The binder covers a patch of a bacterial VOC family protein where a helix, a short loop and neighbouring strands meet. It is a nanobody, and all three of its CDRs reach this surface. Every structure and every effect on binding described here is predicted by computation, and none is measured.

Target sequence: MLTISHIDHIVLTVRDIPVTLEFYARVLGMYAIQFNGKDGMKRVALTFGSQKINLHESGKEIKPSAENVIPGSVDLCLITEIELGQAMDYVRGCNVEIIDGPVERTGATGKLLSFYIRDPDLNLIEIANQI

Starting nanobody: QVQLVESGGGLVQPGGSLRLSCAASGSISDFLTMGWYRQAPGEQRESVASMNISGNTKYADSVKGRFTISRDNAKNTVALQMNSLKPEDTAVYYCHAISIERRELGDYWGQGTQVTVSS

Predicted structure:
């Protein structure tokens, strides 16, 4: 029998790693890191909470990779403990357009109050409070 | 190229305090991540405290409540205040930074400063 407890990380394929690092660090409060893979090659990631997002540059993907690695194809929901109105104000202060919200959504453990933005590759990023 | 220079290490008794400082040659306002790692003899280097460009902080569980990372943009320094030190905090402490310069990732380490907590 196999049981999965949680997602440890995902991979995001991006057009420009430095651009994505800057955006996710500045706008979403994530932490840029570099680390060595098992093959000795340098890897780049964004950490937040107990999770991370590994970054691959489009056209230079580290194999094995997803079959269809297309920048802009990702839709993520991220939870914040910051009150949603304050989070929206901060994001606007970063000169990032809020494209929808605040709206209620169904999350994994209950209702969410959410708003949406686009990252540099136009991935859809939902930012939510649990309510 | 960015240079990171640590200072403030030394010998201290259990329960004591030290303040580490990291001076940077480039503007720390351009660092995406800055922080402190440590490495004890025979162990892997581990993250102790980190601060992102927005000023958010995170800490290893073993140091939460005892250590505080801060920055001083005017002095262009990053500091680690270490209180209630324990023998297991003995290690070489390294300043670390990730920066972006003209679409290039910079990953910089200081030379390290020894912290010894003697029982």
């Amino acid at each position: 029998m196999l049981t999965i407890s949680h997602i440890d990380h995902i991979v995001l394929t991006v057009r420009d790693i430095p651009v994505t690092l800057e955006f996710y660090a500045r706008v979403l409060g994530m932490y840029a890191i570099q680390f060595n893979g098992k093959d000795g090659m340098k890897r780049v990631a964004l950490t937040f909470g107990s999770q991370k997002i590994n970054l691959h540059e489009s056209g230079k993907e580290i194999k094995p990779s997803a079959e269809n690695v297309i920048p802009g194809s990702v839709d993520l929901c991220l939870i914040t403990e910051i009150e949603l109105g304050q989070a929206m104000d901060y994001v606007r202060g970063c000169n990032v357009e809020i494209i929808d919200g605040p709206v209620e959504r169904t999350g994994a453990t209950g209702k969410l109050l959410s708003f949406y933005i686009r990252d540099p590759d136009l991935n859809l990023i939902e930012i939510a409070n649990q309510i | 190229q960015v240079q990171l220079v640590e200072s403030g290490g030394g010998l201290v008794q259990p329960g004591g305090s030290l303040r580490l400082s990291c001076a940077a040659s480039g503007s720390i306002s351009d660092f995406l991540t800055m922080g402190w790692y440590r490495q004890a003899p025979g162990e892997q280097r581990e993250s102790v405290a980190s601060m992102n460009i927005s000023g958010n902080t995170k800490y290893a569980d073993s140091v939460k409540g005892r250590f505080t990372i801060s920055r001083d943009n005017a002095k262009n320094t990053v500091a680690l205040q270490m209180n209630s030190l324990k023998p297991e905090d003995t290690a070489v402490y390294y300043c670390h930074a990730i920066s972006i310069e003209r679409r290039e990732l910079g990953d910089y380490w200081g030379q390290g400063t020894q912290v010894t907590v003697s029982s």

Residues are numbered sequentially along each chain, without an antibody numbering scheme. CDR1 lies against the target's helix and Ala32, CDR2 gathers around Gly29, Met30 and Tyr31, and CDR3 reaches Pro18 and Gln34. Each mutant is compared with the parent sequence, meaning the best design so far.

## T33I and K58I

Binder Thr33 and Lys58 both rest against target Tyr31, and they hydrogen-bond to the Ala32 backbone and to Thr47, respectively. With isoleucine at both positions, the mutant ranks far worse. No reliable complex is predicted. Losing the polar side chains may be responsible, but the two mutations cannot be separated.

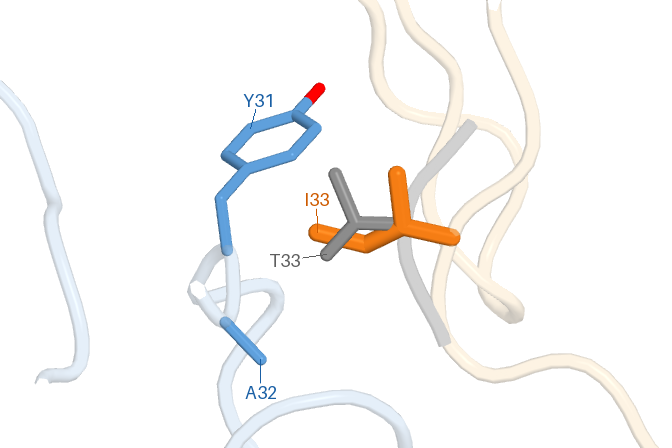
T33I beside target Tyr31 and Ala32, with the old side chain gray, the new one orange and target residues blue. Dashes in these pictures mark polar contacts in a single prediction; the description keeps to bonds found in a majority of the models.

## D107N

In CDR3, Asp107 touches target Gln34 and hydrogen-bonds to it. Conversion to the amide is predicted to be neutral, and the parent sequence is kept. Asn107 retains the packing without the hydrogen bond, suggesting that neither this bond nor the charge matters much.

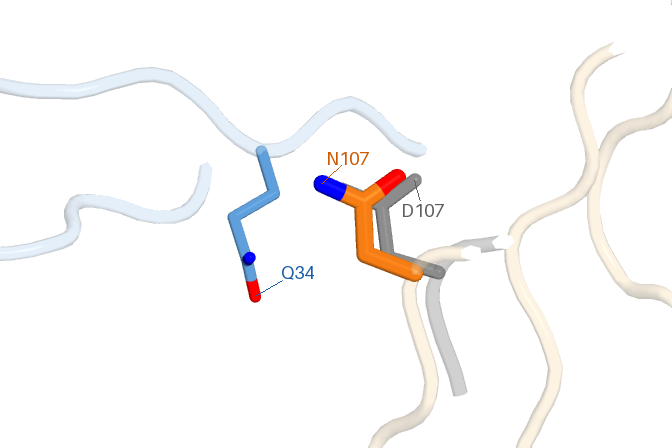
D107N next to target Gln34.

## K58E and L105P

This mutant reverses the charge of binder Lys58, which contacts target Tyr31 and Thr47, and puts proline in place of Leu105, which leans on target Gln34. Predicted affinity decreases sharply. The nanobody cannot be placed with confidence, perhaps because glutamate cannot donate lysine's hydrogen bond, or because proline distorts CDR3.

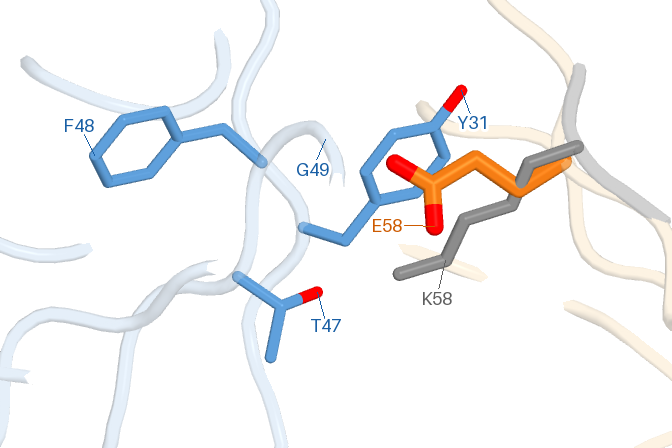
K58E, overlaid on the parent's pose, with target Tyr31, Thr47, Phe48 and Gly49.

## S50Y and K58M

Binder Ser50 and Lys58 both touch target Tyr31, with the lysine also bonding to Thr47. The double mutant ranks lower. Both new residues still meet Tyr31, and Tyr50 takes over the bond to Thr47. Binder Asn56 gains contacts with target Gly29 and Tyr31, as does Leu105 with target Leu21. These gains do not explain the decline, which might reflect the lost charge or the tyrosine's bulk.

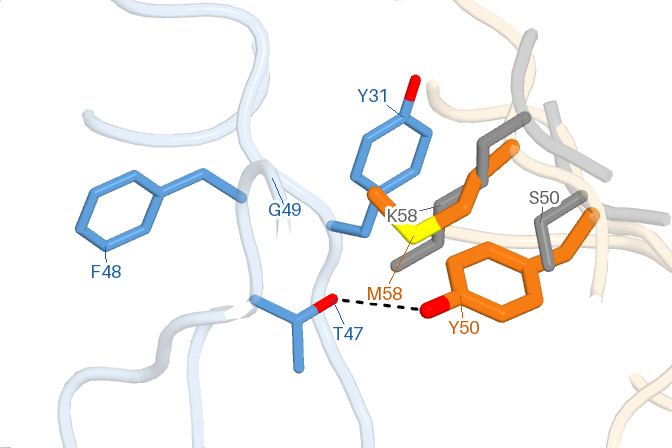
S50Y and K58M near target Tyr31, Thr47, Phe48 and Gly49.

## L105F

Leu105 of CDR3 lies against target Gln34. Enlarging it to phenylalanine is predicted to be deleterious. The ring keeps Gln34 and also reaches target Leu21 and Val44. In CDR2, Ser54 gains a bond to the target's Ala25 backbone, while Ser50 loses touch with Tyr31. The larger residue may shift how the whole nanobody sits.

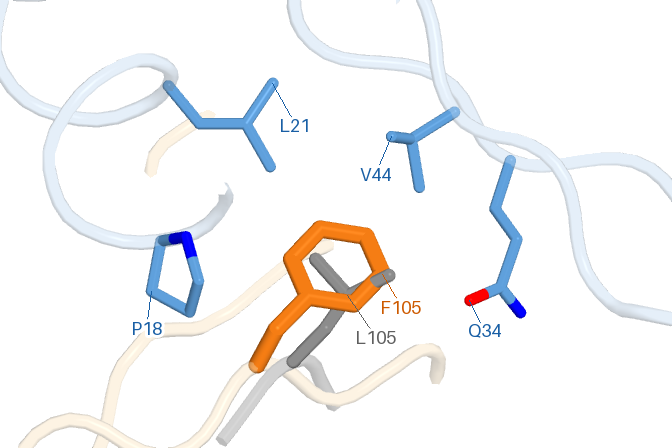
L105F among target Pro18, Leu21, Gln34 and Val44.

## T33D and N52W

Both original residues touch target Tyr31 and hydrogen-bond to the target's backbone, Thr33 at Ala32 and Asn52 at Gly29 and Met30. Replacing them brings a large decrease in predicted affinity. No dependable binding mode emerges. A carboxylate and a bulky indole are plausibly both hard to accommodate so close to the main chain.

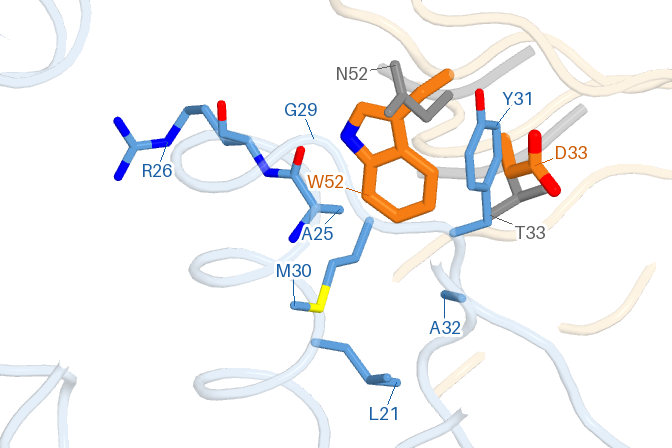
T33D and N52W, overlaid on the parent's pose, with target Leu21, Ala25, Arg26 and Gly29 through Ala32.

## K58Y

Here tyrosine replaces binder Lys58, the partner of target Tyr31 and Thr47, with no other mutation. The mutant ranks far lower, and its position on the target is uncertain. A rigid, uncharged ring probably cannot follow lysine's flexible path along Tyr31 to Thr47.

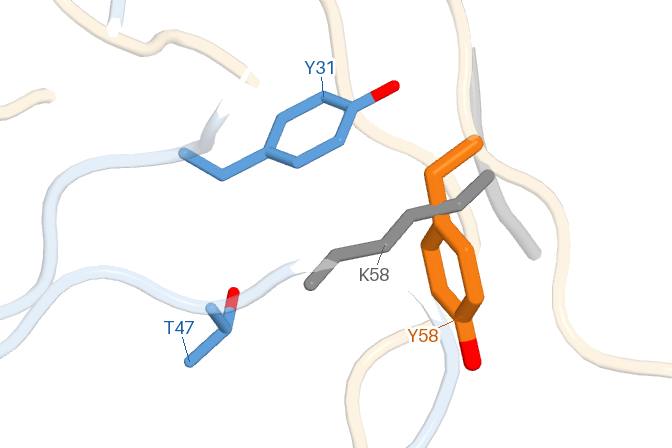
K58Y beside target Tyr31 and Thr47.

## N52M

Binder Asn52 nestles against target Gly29 and Tyr31 while bonding to the backbone of Gly29 and Met30. Methionine here is predicted to be strongly deleterious. The model settles on no trustworthy complex, likely because a nonpolar side chain cannot replace the amide's hydrogen bonds to the loop.

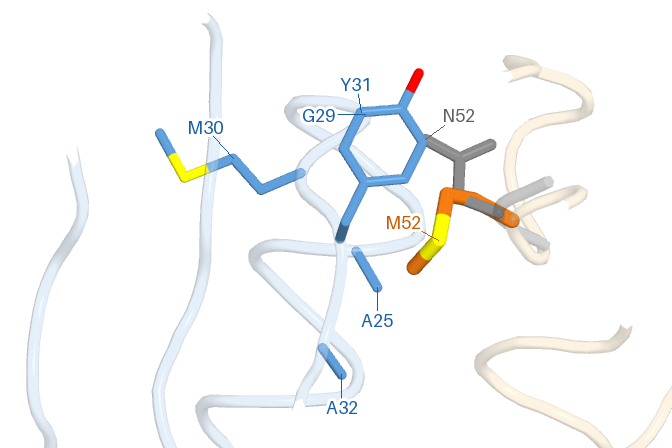
N52M with target Ala25, Gly29, Met30, Tyr31 and Ala32.

## T33R and N52K

Long, positive side chains replace binder Thr33 and Asn52, which bond to the target's backbone at Ala32, Gly29 and Met30. Predicted affinity decreases greatly, leaving no reliable contacts to examine. The outcome fits a need for compact polar residues here, although the share due to position 33 is unknown.

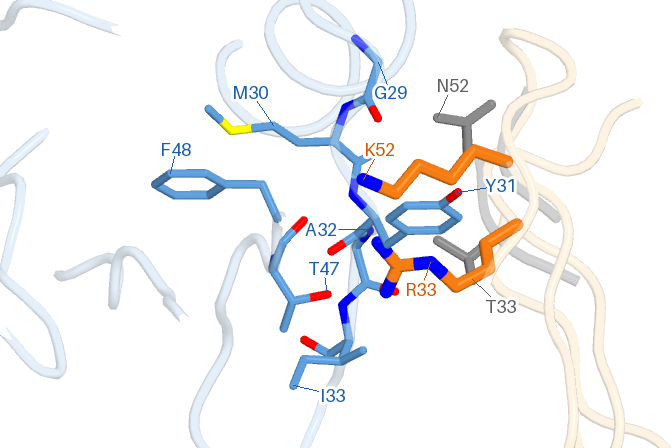
T33R and N52K, overlaid on the parent's pose, with target Gly29 through Ile33, Thr47 and Phe48.

## K58R

Arginine replaces binder Lys58, which runs along target Tyr31 and bonds to Thr47. Predicted affinity increases, and this mutant becomes the parent sequence. Arg58 has the same partners, so the contacts alone do not explain the gain. Unlike the other replacements at this position, it preserves the positive charge, and its flat guanidinium may suit the tyrosine ring while still reaching Thr47.

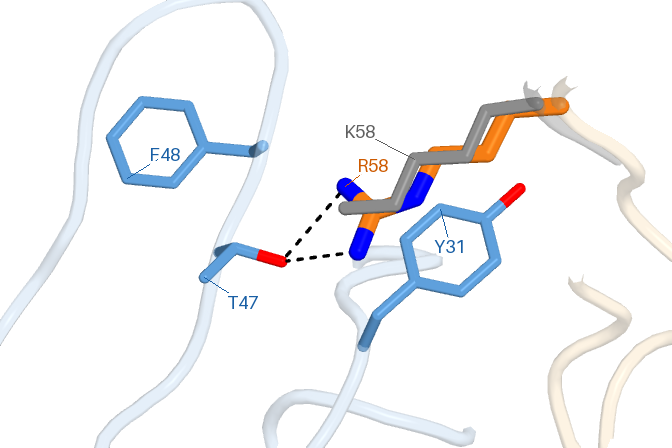
K58R near target Tyr31, Thr47 and Phe48.

## S54R

In the new parent sequence, Ser54 hydrogen-bonds to target Tyr90 and the backbone of Ala25 and Arg26. The arginine mutant ranks about the same and is not carried forward. Arg54 keeps the Tyr90 bond and lies against target Arg26, Gly29 and Tyr90. That packing may be offset by losses nearby: binder Thr33 and Ile53 no longer rest on target Tyr31 and Arg26, respectively, and Asn52 loses its bond to target Met30.

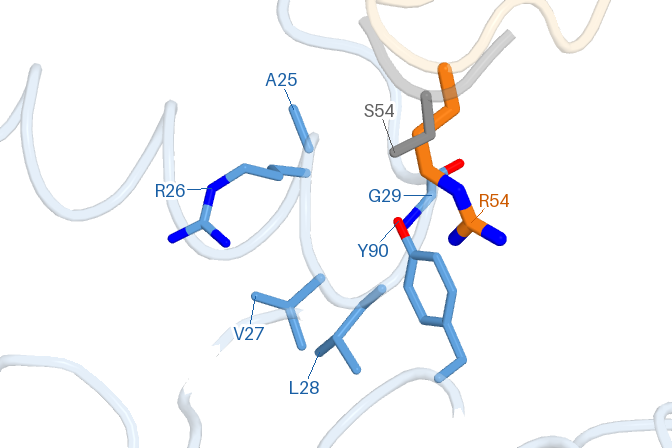
S54R with target Ala25 through Gly29 and Tyr90.

## I53E and T57W

Binder Ile53 sits on target Ala25 and Arg26, while Thr57 bonds through its own backbone to target Tyr31. Together, these mutations are predicted to be highly deleterious. No convincing placement is found. Charge at a nonpolar contact could be the cause, as could tryptophan disturbing the shape of CDR2.

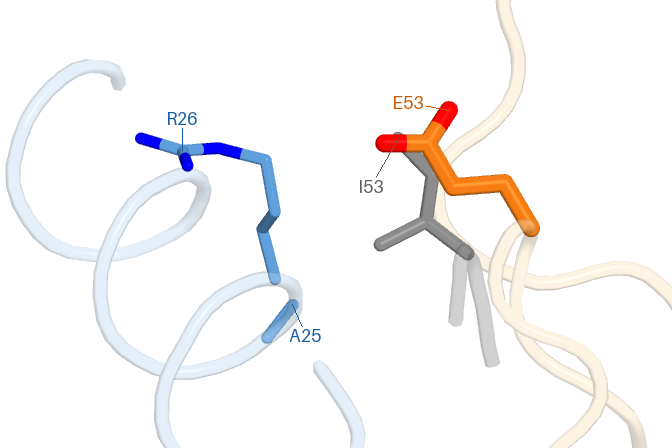
I53E, overlaid on the parent's pose, with target Ala25 and Arg26.

## I100L and R103V

In CDR3, Ile100 rests on target Pro18. Arg103, which forms a salt bridge with target Asp16 in the starting design, now only grazes Asp16, Pro18 and Val19. The mutant ranks worse. Leu100 contacts target Pro18 and Glu22, Val103 skims Pro18, and Leu105 gains target Val44. However, binder Leu32, Thr33 and Ile98 lose their packing against target Ala25, Tyr31 and Ala32, respectively, so gains at the edge may come at the centre's expense.

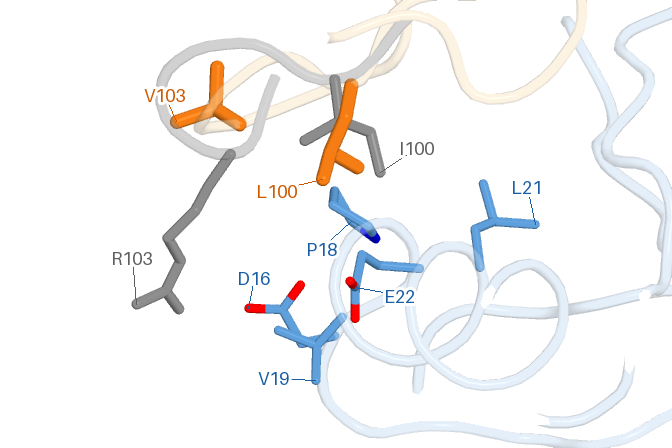
I100L and R103V near target Asp16, Pro18, Val19, Leu21 and Glu22.

## S54A and R103G

This mutant trims binder Ser54, which bonds to target Ala25, Arg26 and Tyr90, and removes the Arg103 side chain from the fringe of target Asp16, Pro18 and Val19. It ranks higher and becomes the parent sequence. Ala54 only brushes the serine's former partners and Gly29, and Gly103 hardly meets Pro18. Binder Thr33 and Ile98 also lose packing against target Tyr31 and Ile33, respectively. The contacts do not account for the improvement, and neither mutation can be credited alone.

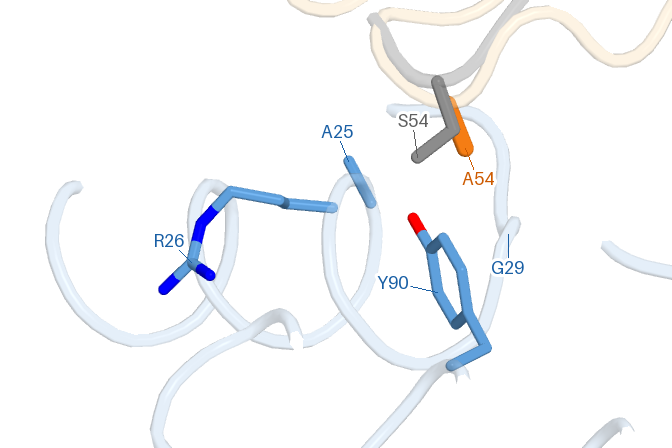
S54A beside target Ala25, Arg26, Gly29 and Tyr90.

## E104R

Glu104 of CDR3 makes only glancing contact with target Pro18. Reversing its charge leaves predicted affinity essentially unchanged, so the parent sequence stays. Arg104 is similarly peripheral, which may explain the tolerance, although binder Asn56 loses its backbone bond to target Tyr31.

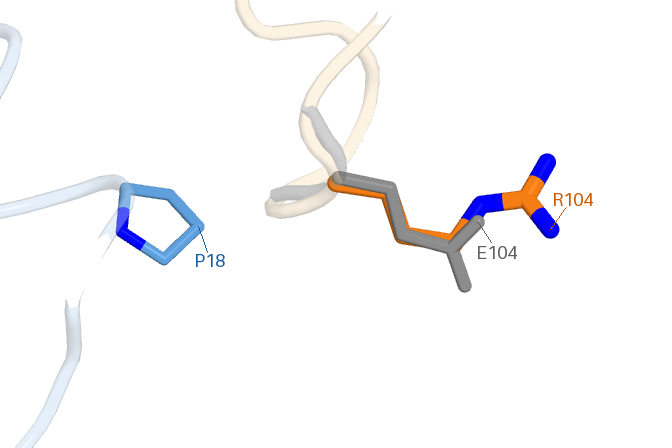
E104R next to target Pro18.

## I98L and E104R

Binder Ile98, which touches target Ala32, becomes leucine, alongside the same reversal of Glu104 near target Pro18. The pair is predicted to be neutral and is not adopted. Leu98 reaches both Ala32 and Ile33 of the target, while Arg104 stays marginal. Binder Leu105 gains target Leu21 and Asp107 loses its packing against target Gln34, so small changes may cancel out.

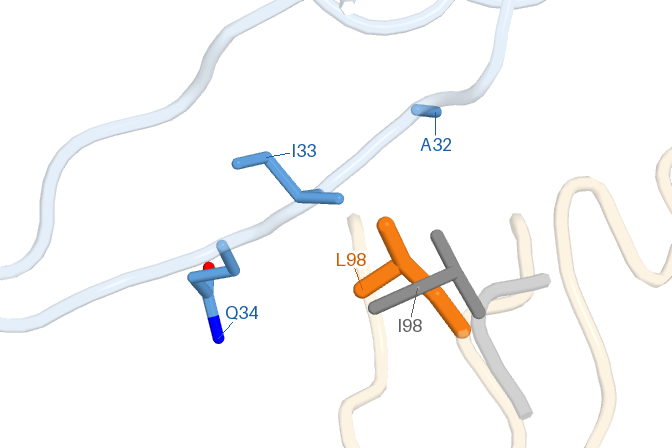
I98L with target Ala32, Ile33 and Gln34.

## The final design and what the target wants

The best design carries K58R, S54A and R103G. It ranks far better than the starting nanobody, and its interface is predicted with confidence.

Final nanobody: QVQLVESGGGLVQPGGSLRLSCAASGSISDFLTMGWYRQAPGEQRESVASMNIAGNTRYADSVKGRFTISRDNAKNTVALQMNSLKPEDTAVYYCHAISIERGELGDYWGQGTQVTVSS

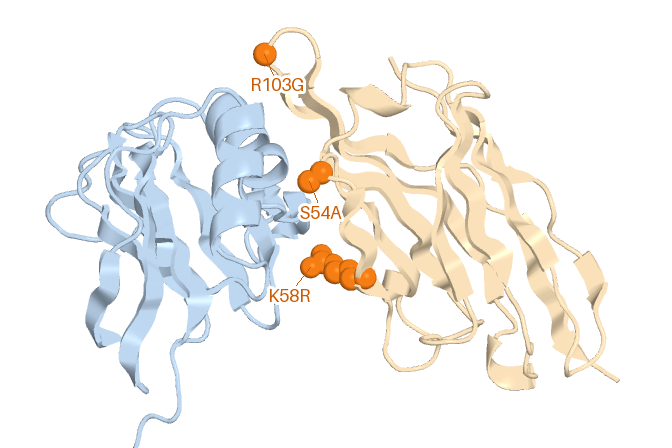
The final complex, with the target pale blue, the binder pale orange and side chains that differ from the start as orange spheres.

The predictions favor a binder built around target Tyr31 and the exposed backbone beside it. Binder position 58 does best with a long, positive hydrogen-bond donor, preferably arginine, spanning target Tyr31 and Thr47. Position 52 appears to need a compact polar residue, here asparagine, for the backbone of Gly29 and Met30. Binder Thr33, bonded to the Ala32 backbone, and the nonpolar Ile53 on the helix also seem worth keeping, though they are only changed in double mutants. Aliphatic residues at binder positions 32, 98, 100 and 105 supply the surrounding packing.

Small residues at positions 54 and 103 are favored as a pair, while 98, 104 and 107 tolerate the substitutions tried. The predictions argue against removing the positive charge at 58, placing longer or bulkier residues at 52, and using phenylalanine at 105. On this surface, extra contacts do not by themselves raise predicted affinity.